# Nanobody mutations against a Deferribacterales DUF493 protein

The target is a DUF493 domain-containing protein from Deferribacterales.

Target sequence: MEYPARFTYKMMGDDTESFRDSVNAVFVMKEVLETQERKSSSGKYVSISVTVDVEDYRELRSIYEMISQIEGLKYHL

Starting nanobody (VHH), numbered sequentially along the chain: DVQLQESGGGSVQAGGSLTLSCTASGLTSNNHVLGWYRQAPGKERELIATIFSNGLAQYKDSVQGRFIITRDNTGDNTKSTVTLQMNRLKPEDTAVYYCNTLRSSREPDTWGQGTRVTVSS

Backbone model:
């Protein structure tokens, strides 16, 4: 992948303010280009997609590592 | 219920170093991200560094490469000590420094007294 690159992070987790707080904190220092939310039909989960430009591979990895630490995260791509 | 105590501020000459400390207590498992803010005279408080429970950090461009945020947890995330190592200090770094949690609702509800850093040329 050539950098800078536009990348969309997809995260699914508990539909709670805590999960949203953690997702927002991952990107707080970045200019967010796009955000999409989609709630599950059961209402238990939310899928949040966040699009940002990443400057290099180290940044790409660090964002994934921060995402993996989110309490309430069920799945991410 | 979150309590914040900052310490370690002081006066240094430009090029010097200082280490700030913060004890954050009353945290819940929902408050995984802590940050350092600063407020210069006559300016708004600004977020300059964040740190996750696993030690991953983010920095504002103005401090990247000069400041190092670290975190020490005491078994769970209800109490944490957060440290800001400030190197190659500049007069522009003169401010009151605060630590706090990050929230999606933007502003934290409570603040500590902060710790003052003065950098003279």
């Amino acid at each position: 992948m050539e950098y800078p690159a536009r990348f969309t992070y997809k995260m699914m987790g508990d539909d709670t303010e805590s999960f949203r707080d953690s997702v927002n904190a991952v990107f707080v220092m970045k200019e967010v280009l796009e955000t999409q939310e989609r709630k599950s039909s059961s209402g238990k989960y939310v899928s949040i997609s966040v699009t940002v430009d990443v400057e290099d591979y180290r940044e790409l990895r660090s964002i994934y590592e921060m995402i993996s630490q989110i309490e309430g995260l069920k799945y991410h791509l | 219920d979150v309590q914040l105590q900052e310490s370690g501020g002081g006066s240094v000459q430009a090029g010097g170093s200082l280490t700030l400390s913060c004890t954050a207590s009353g945290l819940t498992s929902n408050n995984h991200v802590l940050g350092w803010y600063r407020q210069a005279p006559g300016k708004e408080r600004e977020l300059i560094a964040t740190i996750f429970s696993n030690g991953l950090a983010q920095y504002k461009d103005s401090v990247q490469g000069r400041f190092i945020i670290t975190r020490d947890n005491t078994g769970d995330n209800t109490k944490s000590t957060v440290t800001l190592q400030m190197n190659r200090l500049k007069p522009e770094d003169t401010a009151v420094y605060y630590c706090n949690t990050l929230r999606s609702s933007r502003e934290p509800d409570t603040w500590g007294q902060g710790t003052r850093v003065t950098v003279s040329s």

All structures and binding outcomes here are computational predictions, and none has been tested by experiment.

## CDR2 and CDR3 against the target's helices

Candidate 1 makes F52L/S104G in the starting nanobody, which is the parent until a candidate improves on it. In CDR2, F52 packs against target A25, V26 and M66. In CDR3, S104 hydrogen-bonds to target E17 and D21 and rests against N24.

After F52L/S104G, the binder is predicted to hold the target more loosely than the parent does. No reliable binding pose emerges. Leucine offers less surface than phenylalanine, while glycine removes a hydroxyl and loosens the loop, so either mutation could contribute.

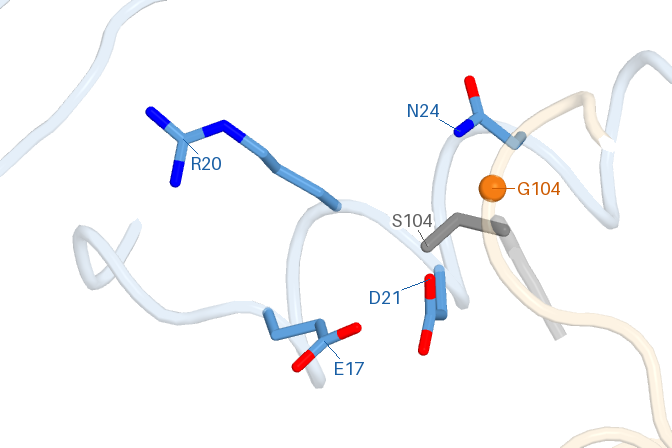
S104G near target E17, R20, D21 and N24, with the old side chain in gray, the new one in orange and target residues in blue. Here and below, any dashes link polar atoms that lie close in one sampled model; the description keeps to bonds found in a majority of the models.

Candidate 2 is L34M/Q58R. Binder L34, in CDR1, has no lasting contact with the target. Q58, in CDR2, hydrogen-bonds to the backbone of target V26 and lies against M29 and M66.

This variant is modeled to engage the target far less strongly than the parent, and its placement is uncertain. A long, charged arginine may fit poorly between the target's methionines, though L34M could also disturb the nanobody's own packing.

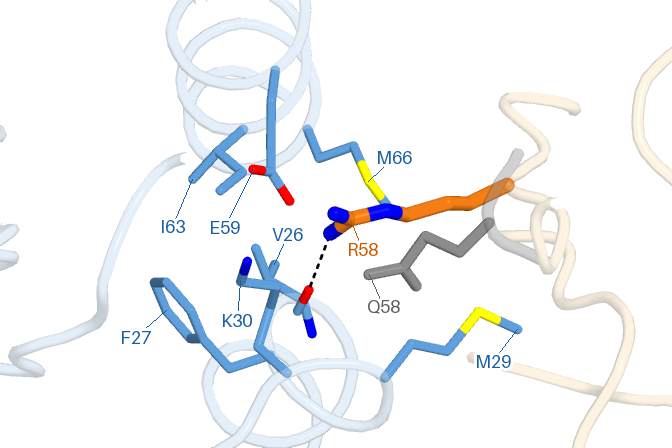
Q58R with nearby target residues, including V26, M29 and M66.

Candidate 3 carries S104L alone, replacing the binder serine that hydrogen-bonds to target E17 and D21.

Predicted affinity for S104L is flat, and the parent stays. The leucine gives up those bonds and packs against target N24, A25 and V28. The added nonpolar contact plausibly offsets the lost polar ones, a trade that glycine could not make.

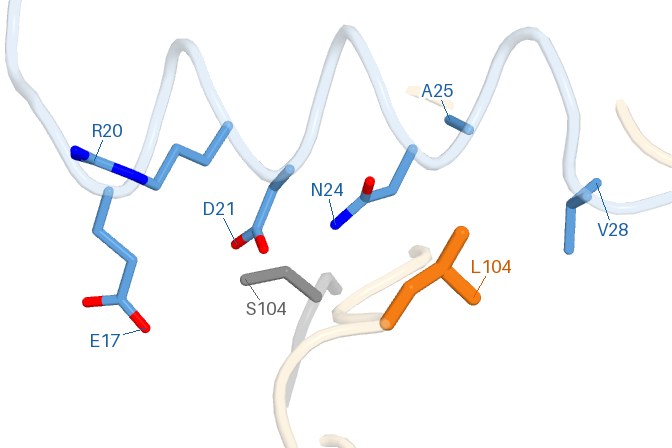
S104L among target E17, R20, D21, N24, A25 and V28.

## The patch around target A25, V26 and M66

Candidate 4 pairs V33F/F52L. Binder V33, in CDR1, touches target A25, while F52 covers A25, V26 and M66.

With these mutations, the binder is expected to hold on about as tightly as the parent, which is kept. F33 spreads over target S22, A25 and V26, and L52 sits against M66 and Q69. Binder Q58 moves its hydrogen bond from the target's V26 backbone to that of A25, binder R103 gains a salt bridge to target E17, and binder N54 leaves target Q69. The new ring appears to cover the surface that the old one vacates.

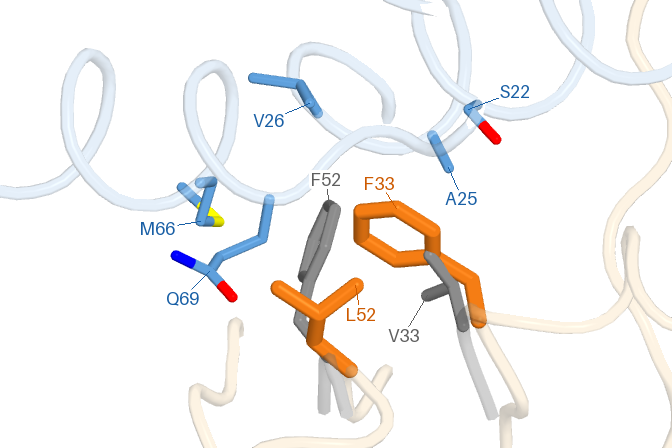
V33F/F52L beside target S22, A25, V26, M66 and Q69.

Candidate 5 enlarges two CDR2 side chains with F52W/L56F. F52 lies on the target's A25, V26 and M66 patch, and L56 on target E65 and M66.

The variant is computed to engage the target about as strongly as the parent and is set aside. W52 keeps target A25 and V26, F56 moves to Q69, and neither packs on M66. Binder Q58 again bonds to the target's A25 backbone and R103 pairs with target E17, but the binder loses its N54 packing on Q69 and its Q58 packing on M29. The larger rings seem to redistribute contact without improving the fit.

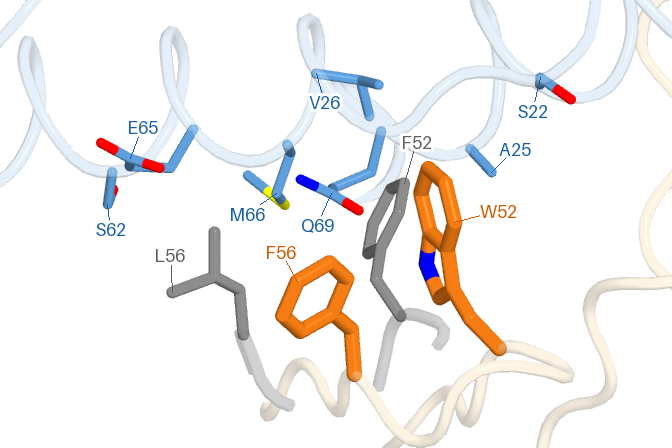
F52W/L56F with surrounding target residues, including A25, V26, M66 and Q69.

Candidate 6 is F52M/Y59H. It replaces the binder's ring on target A25, V26 and M66, along with a CDR2 tyrosine that only grazes target M29.

Predicted affinity goes up, and F52M/Y59H becomes the parent. M52 packs against target S22, while H59 still just brushes M29. Binder N54 exchanges its packing on target Q69 for a hydrogen bond to that residue's backbone. Binder L56 shifts from target E65 to Q69, and binder Q58 bonds to the target's A25 backbone while leaving M29. A flexible methionine may let CDR2 settle more favorably, but neither mutation is tested alone, so the gain belongs to the pair.

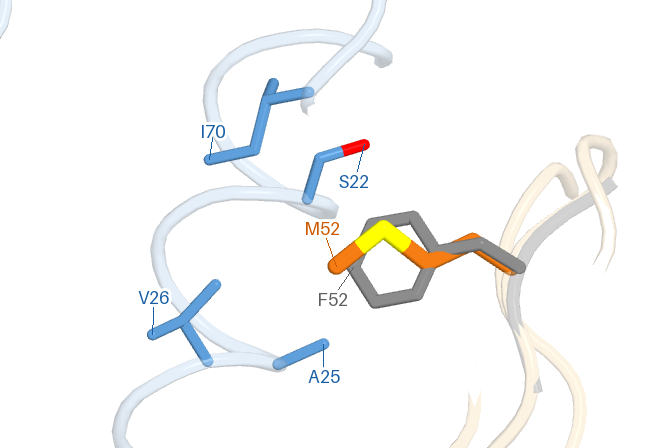
F52M near target S22, A25, V26 and I70, with the old binder laid onto the new pose.

## Near the target's acidic residues

Candidate 7 introduces R103N in CDR3. In the current parent, R103 forms salt bridges with target E17 and D21 and also packs against D21.

After R103N, the binder is predicted to grip the target much more loosely than the parent. The asparagine makes only glancing contact with target D21. Being short and neutral, it probably lacks both the reach and the charge that suit these helical carboxylates.

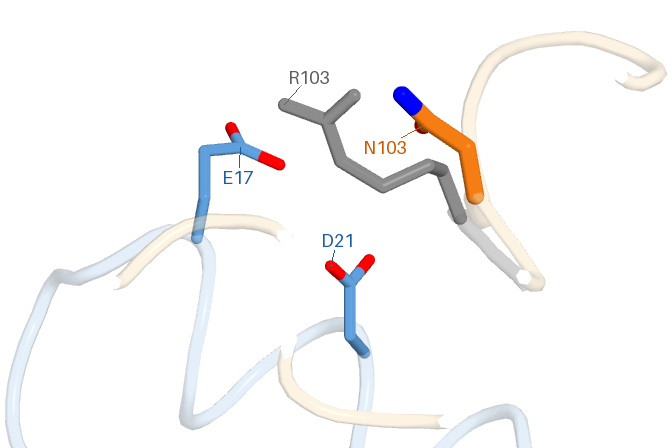
R103N opposite target E17 and D21.

Candidate 8 combines S53L/L56E in CDR2. S53 makes slight contact with target E71, and L56 packs against target M66 and Q69.

This variant is modeled to engage the target far less strongly than the parent, with no dependable pose. Glutamate would put a negative charge against a methionine on an already acidic target, and leucine at 53 may crowd the loop. Their separate effects are unknown.

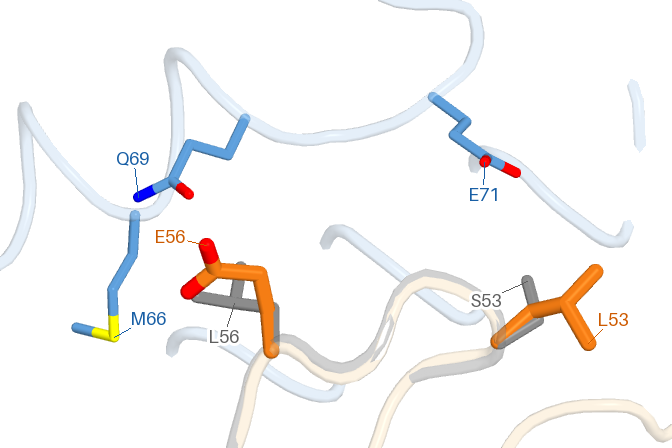
S53L/L56E near target M66, Q69 and E71, with the variant laid onto the earlier design's pose.

## CDR1 and the neighboring loop contacts

Candidate 9 makes S29R in CDR1, where the serine has no consistent contact with the target.

Predicted affinity rises, so S29R is carried forward with F52M/Y59H as the new parent. The arginine itself only skims target S18. However, binder H32 now hydrogen-bonds to the backbone and side chain of target S18, and to S22. The benefit may be indirect, through a repositioned CDR1, and an extra positive charge may also suit this acidic target.

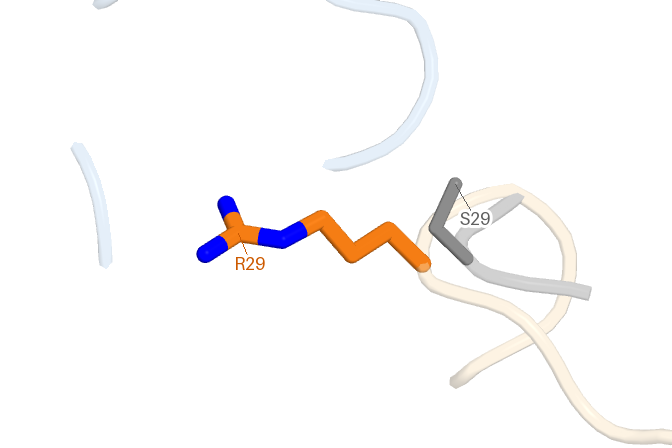
S29R, with no target residue close enough to be drawn.

Candidate 10 tests Q58M. The parent's glutamine hydrogen-bonds to the backbone of target A25 and packs against V26 and M66.

After Q58M, the binder is expected to hold the target more loosely than the parent does. Methionine preserves the packing on target V26 and M66 but loses the bond, and binder L102 comes away from target V28. Together with the earlier arginine variant, this suggests that the site favors a neutral side chain that can both pack and donate a hydrogen bond.

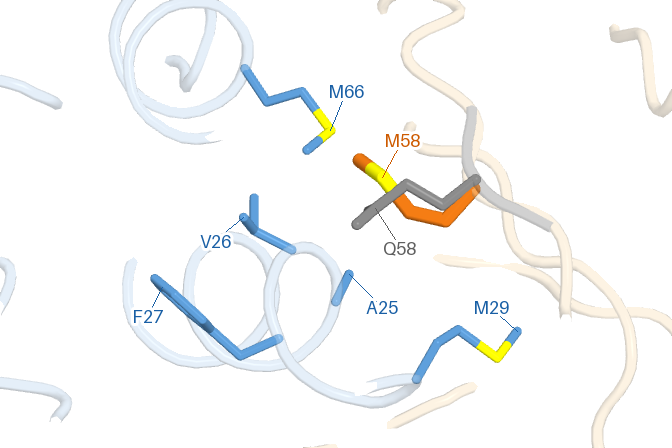
Q58M among target A25, V26, F27, M29 and M66.

Candidate 11 is S105N, at a CDR3 serine that lightly touches target E17.

The variant is computed to engage the target about as strongly as the parent and is not adopted. N105 has no persistent target contact, and framework residue K60 loses its packing on target M29. A modest polar replacement seems tolerable at this peripheral position.

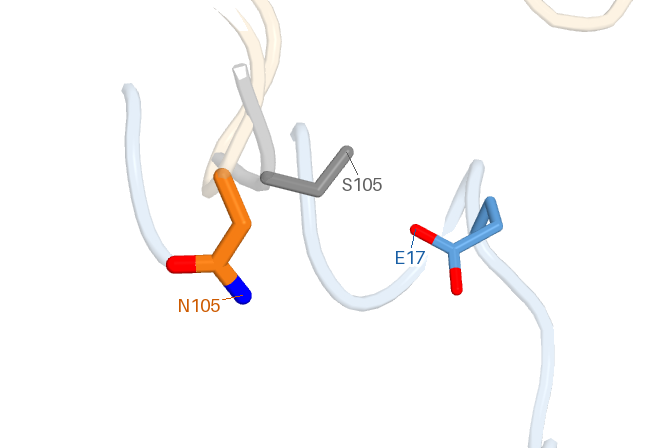
S105N near target E17.

Candidate 12 makes H32Q in CDR1. The histidine packs against target S18 and hydrogen-bonds to both S18 and S22.

Predicted affinity for H32Q is sharply down. The glutamine bonds to target E71 and leaves both serines. Polarity alone appears insufficient here, perhaps because the rigid histidine ring holds its nitrogens where the serines can meet them.

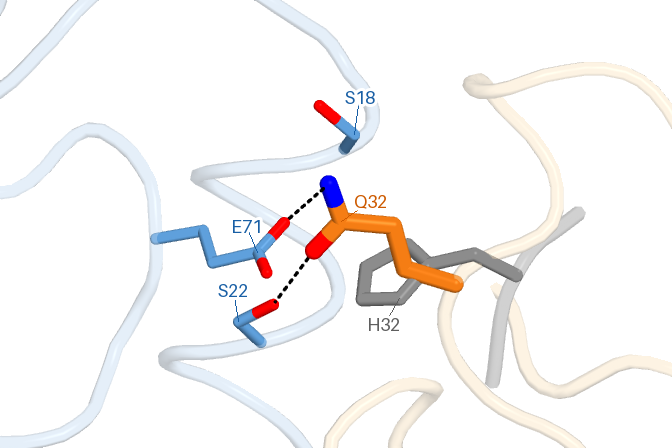
H32Q with target S18, S22 and E71.

## Along the target helix from E17 to V28

Candidate 13 joins M52Y/Q58M. Binder M52 rests on target S22, while Q58 bonds to the target's A25 backbone and packs against V26 and M66.

With both mutations, the binder is predicted to hold on far more loosely than the parent, and no convincing pose is found. Q58M alone is less damaging in the same parent, so tyrosine likely adds to the loss. Earlier designs accommodate rings at 52, but the present arrangement may leave less room for one.

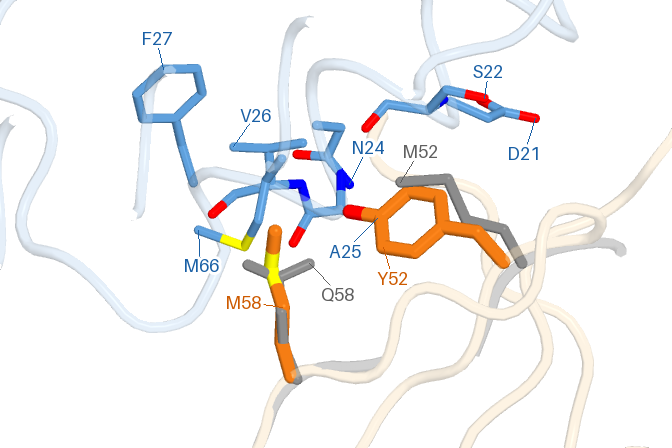
M52Y/Q58M near target S22, A25, V26 and M66, with the variant laid onto the earlier design's pose.

Candidate 14 is S53A/L102Y. Binder S53 grazes target E71, and L102, in CDR3, packs against target A25 and V28.

The variant is modeled to engage the target less strongly than the parent. A53 has no stable target contact, and Y102 retains A25 and V28. Binder S104 gains a hydrogen bond to target N24, but binder H32 stops packing on target S18 and binder Q58 loses its bond to the target's A25 backbone. The bulkier tyrosine may nudge the nanobody out of position, although S53A could share responsibility.

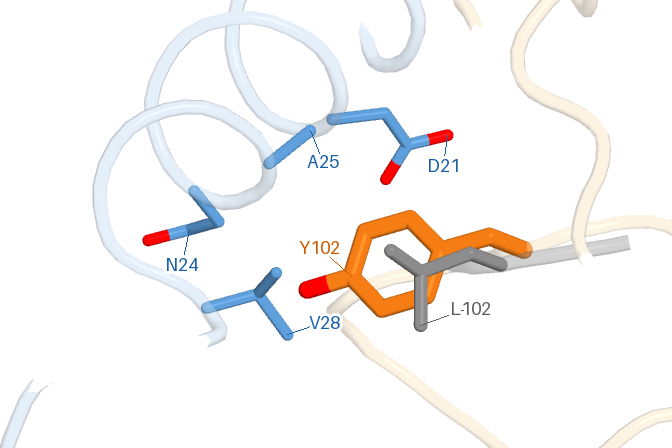
L102Y beside target D21, N24, A25 and V28.

Candidate 15 changes CDR3 with R103W/S105Q. R103 pairs with target E17 and D21, while S105 is only marginally in contact with E17.

Predicted affinity falls steeply, and the binder has no well-defined pose. Tryptophan cannot form the arginine's salt bridges, so the result agrees with R103N. A contribution from S105Q remains possible.

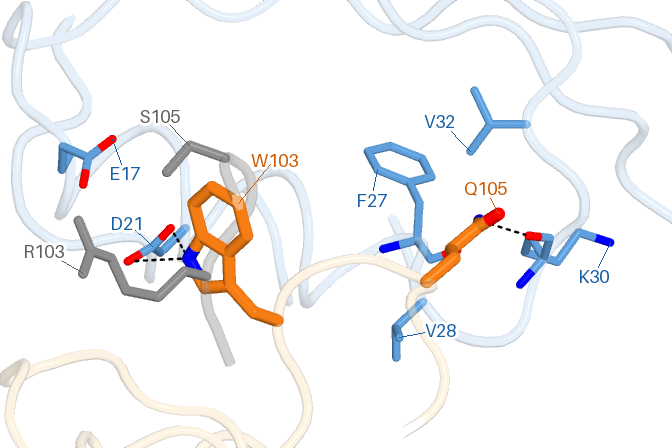
R103W/S105Q with target residues including E17, D21, F27 and V28.

Candidate 16 introduces T50D. This CDR2 threonine sits just within reach of target A25, V28 and M29.

After T50D, the binder is expected to hold the target much more loosely than the parent, and its position cannot be assigned with confidence. Aspartate would probably be shielded from water beside nonpolar residues, with no partner for its charge. Even a lightly contacting position can have strict chemical limits.

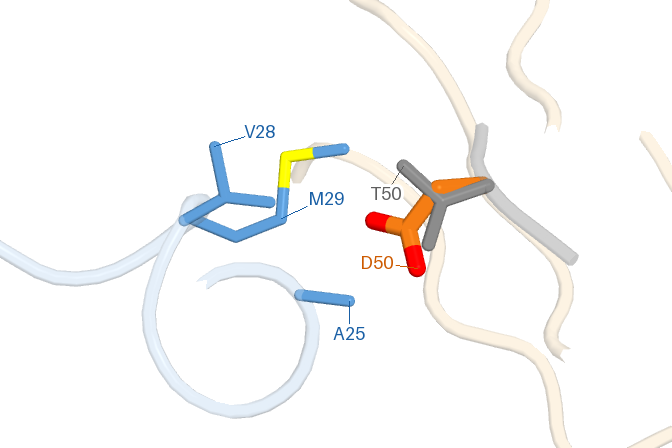
T50D facing target A25, V28 and M29.

Candidate 17 makes S105W, replacing the binder serine at the fringe of target E17.

This variant is computed to engage the target far less strongly than the parent. W105 packs against target N24, but binder H32 loses its packing and backbone bond to target S18, and binder K60 leaves target M29. Unlike asparagine, the large ring seems to shift the binder at the expense of CDR1.

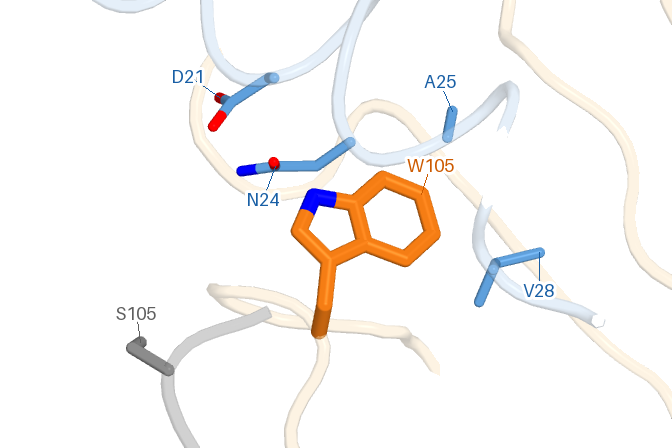
S105W near target D21, N24, A25 and V28, with the old binder laid onto the new pose.

Candidate 18 tests H32L, at the binder histidine that hydrogen-bonds to target S18 and S22.

Predicted affinity drops substantially. Leucine makes no sustained target contact, and its side chain cannot hydrogen-bond. With H32Q, this suggests that the site depends on both the shape and the polarity of histidine.

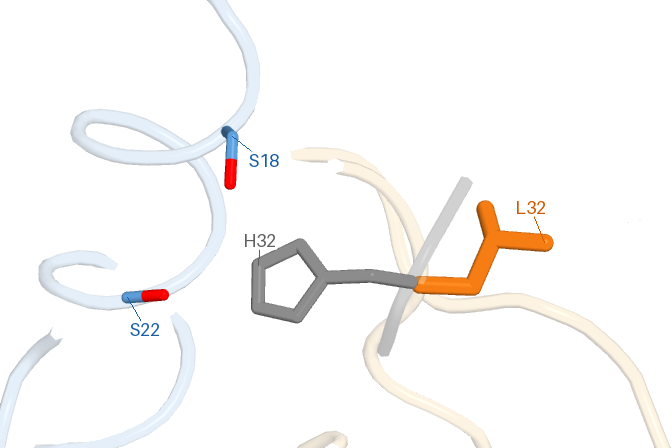
H32L beside target S18 and S22.

## The resulting interface

The best design is candidate 9, which carries S29R/F52M/Y59H. It is predicted to bind far better than the starting nanobody, with a confidently modeled interface.

Final sequence: DVQLQESGGGSVQAGGSLTLSCTASGLTRNNHVLGWYRQAPGKERELIATIMSNGLAQHKDSVQGRFIITRDNTGDNTKSTVTLQMNRLKPEDTAVYYCNTLRSSREPDTWGQGTRVTVSS

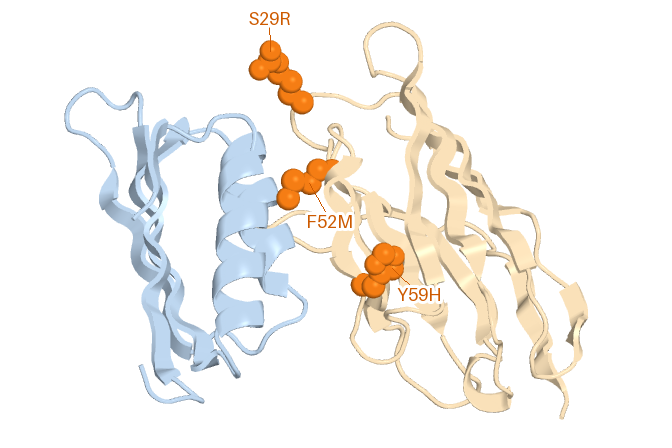
The whole final complex, with the target in pale blue, the binder in pale orange and the side chains that differ from the start as orange spheres.

The predictions favor a binder that matches the changing chemistry along the target's helix from E17 to V28. At the polar end, they favor arginine at binder 103 for target E17 and D21, and histidine at 32 for target S18 and S22. Arginine at binder 29 appears to support the histidine's contacts. Serine at 104 bonds to target D21, though leucine does about as well in the starting design.

Toward the nonpolar end, binder L102 covers target A25 and V28, while framework L47 meets V28 and M29 and K60 rests on M29. Glutamine is favored at binder 58, where it bonds to the target's A25 backbone and packs against V26 and M66. Binder L56 and N54 extend the interface to target M66 and Q69. The flexible M52, introduced together with H59, lies against target S22.

The predictions argue against replacing binder H32, R103 or Q58, placing an acid at 50, or putting a bulky ring at 105. Evidence from paired mutations also cautions, less firmly, against an acid at 56 and tyrosine at 52 or 102. Added bulk brings no predicted benefit in these candidates when it costs the hydrogen bonds that appear to position the loops.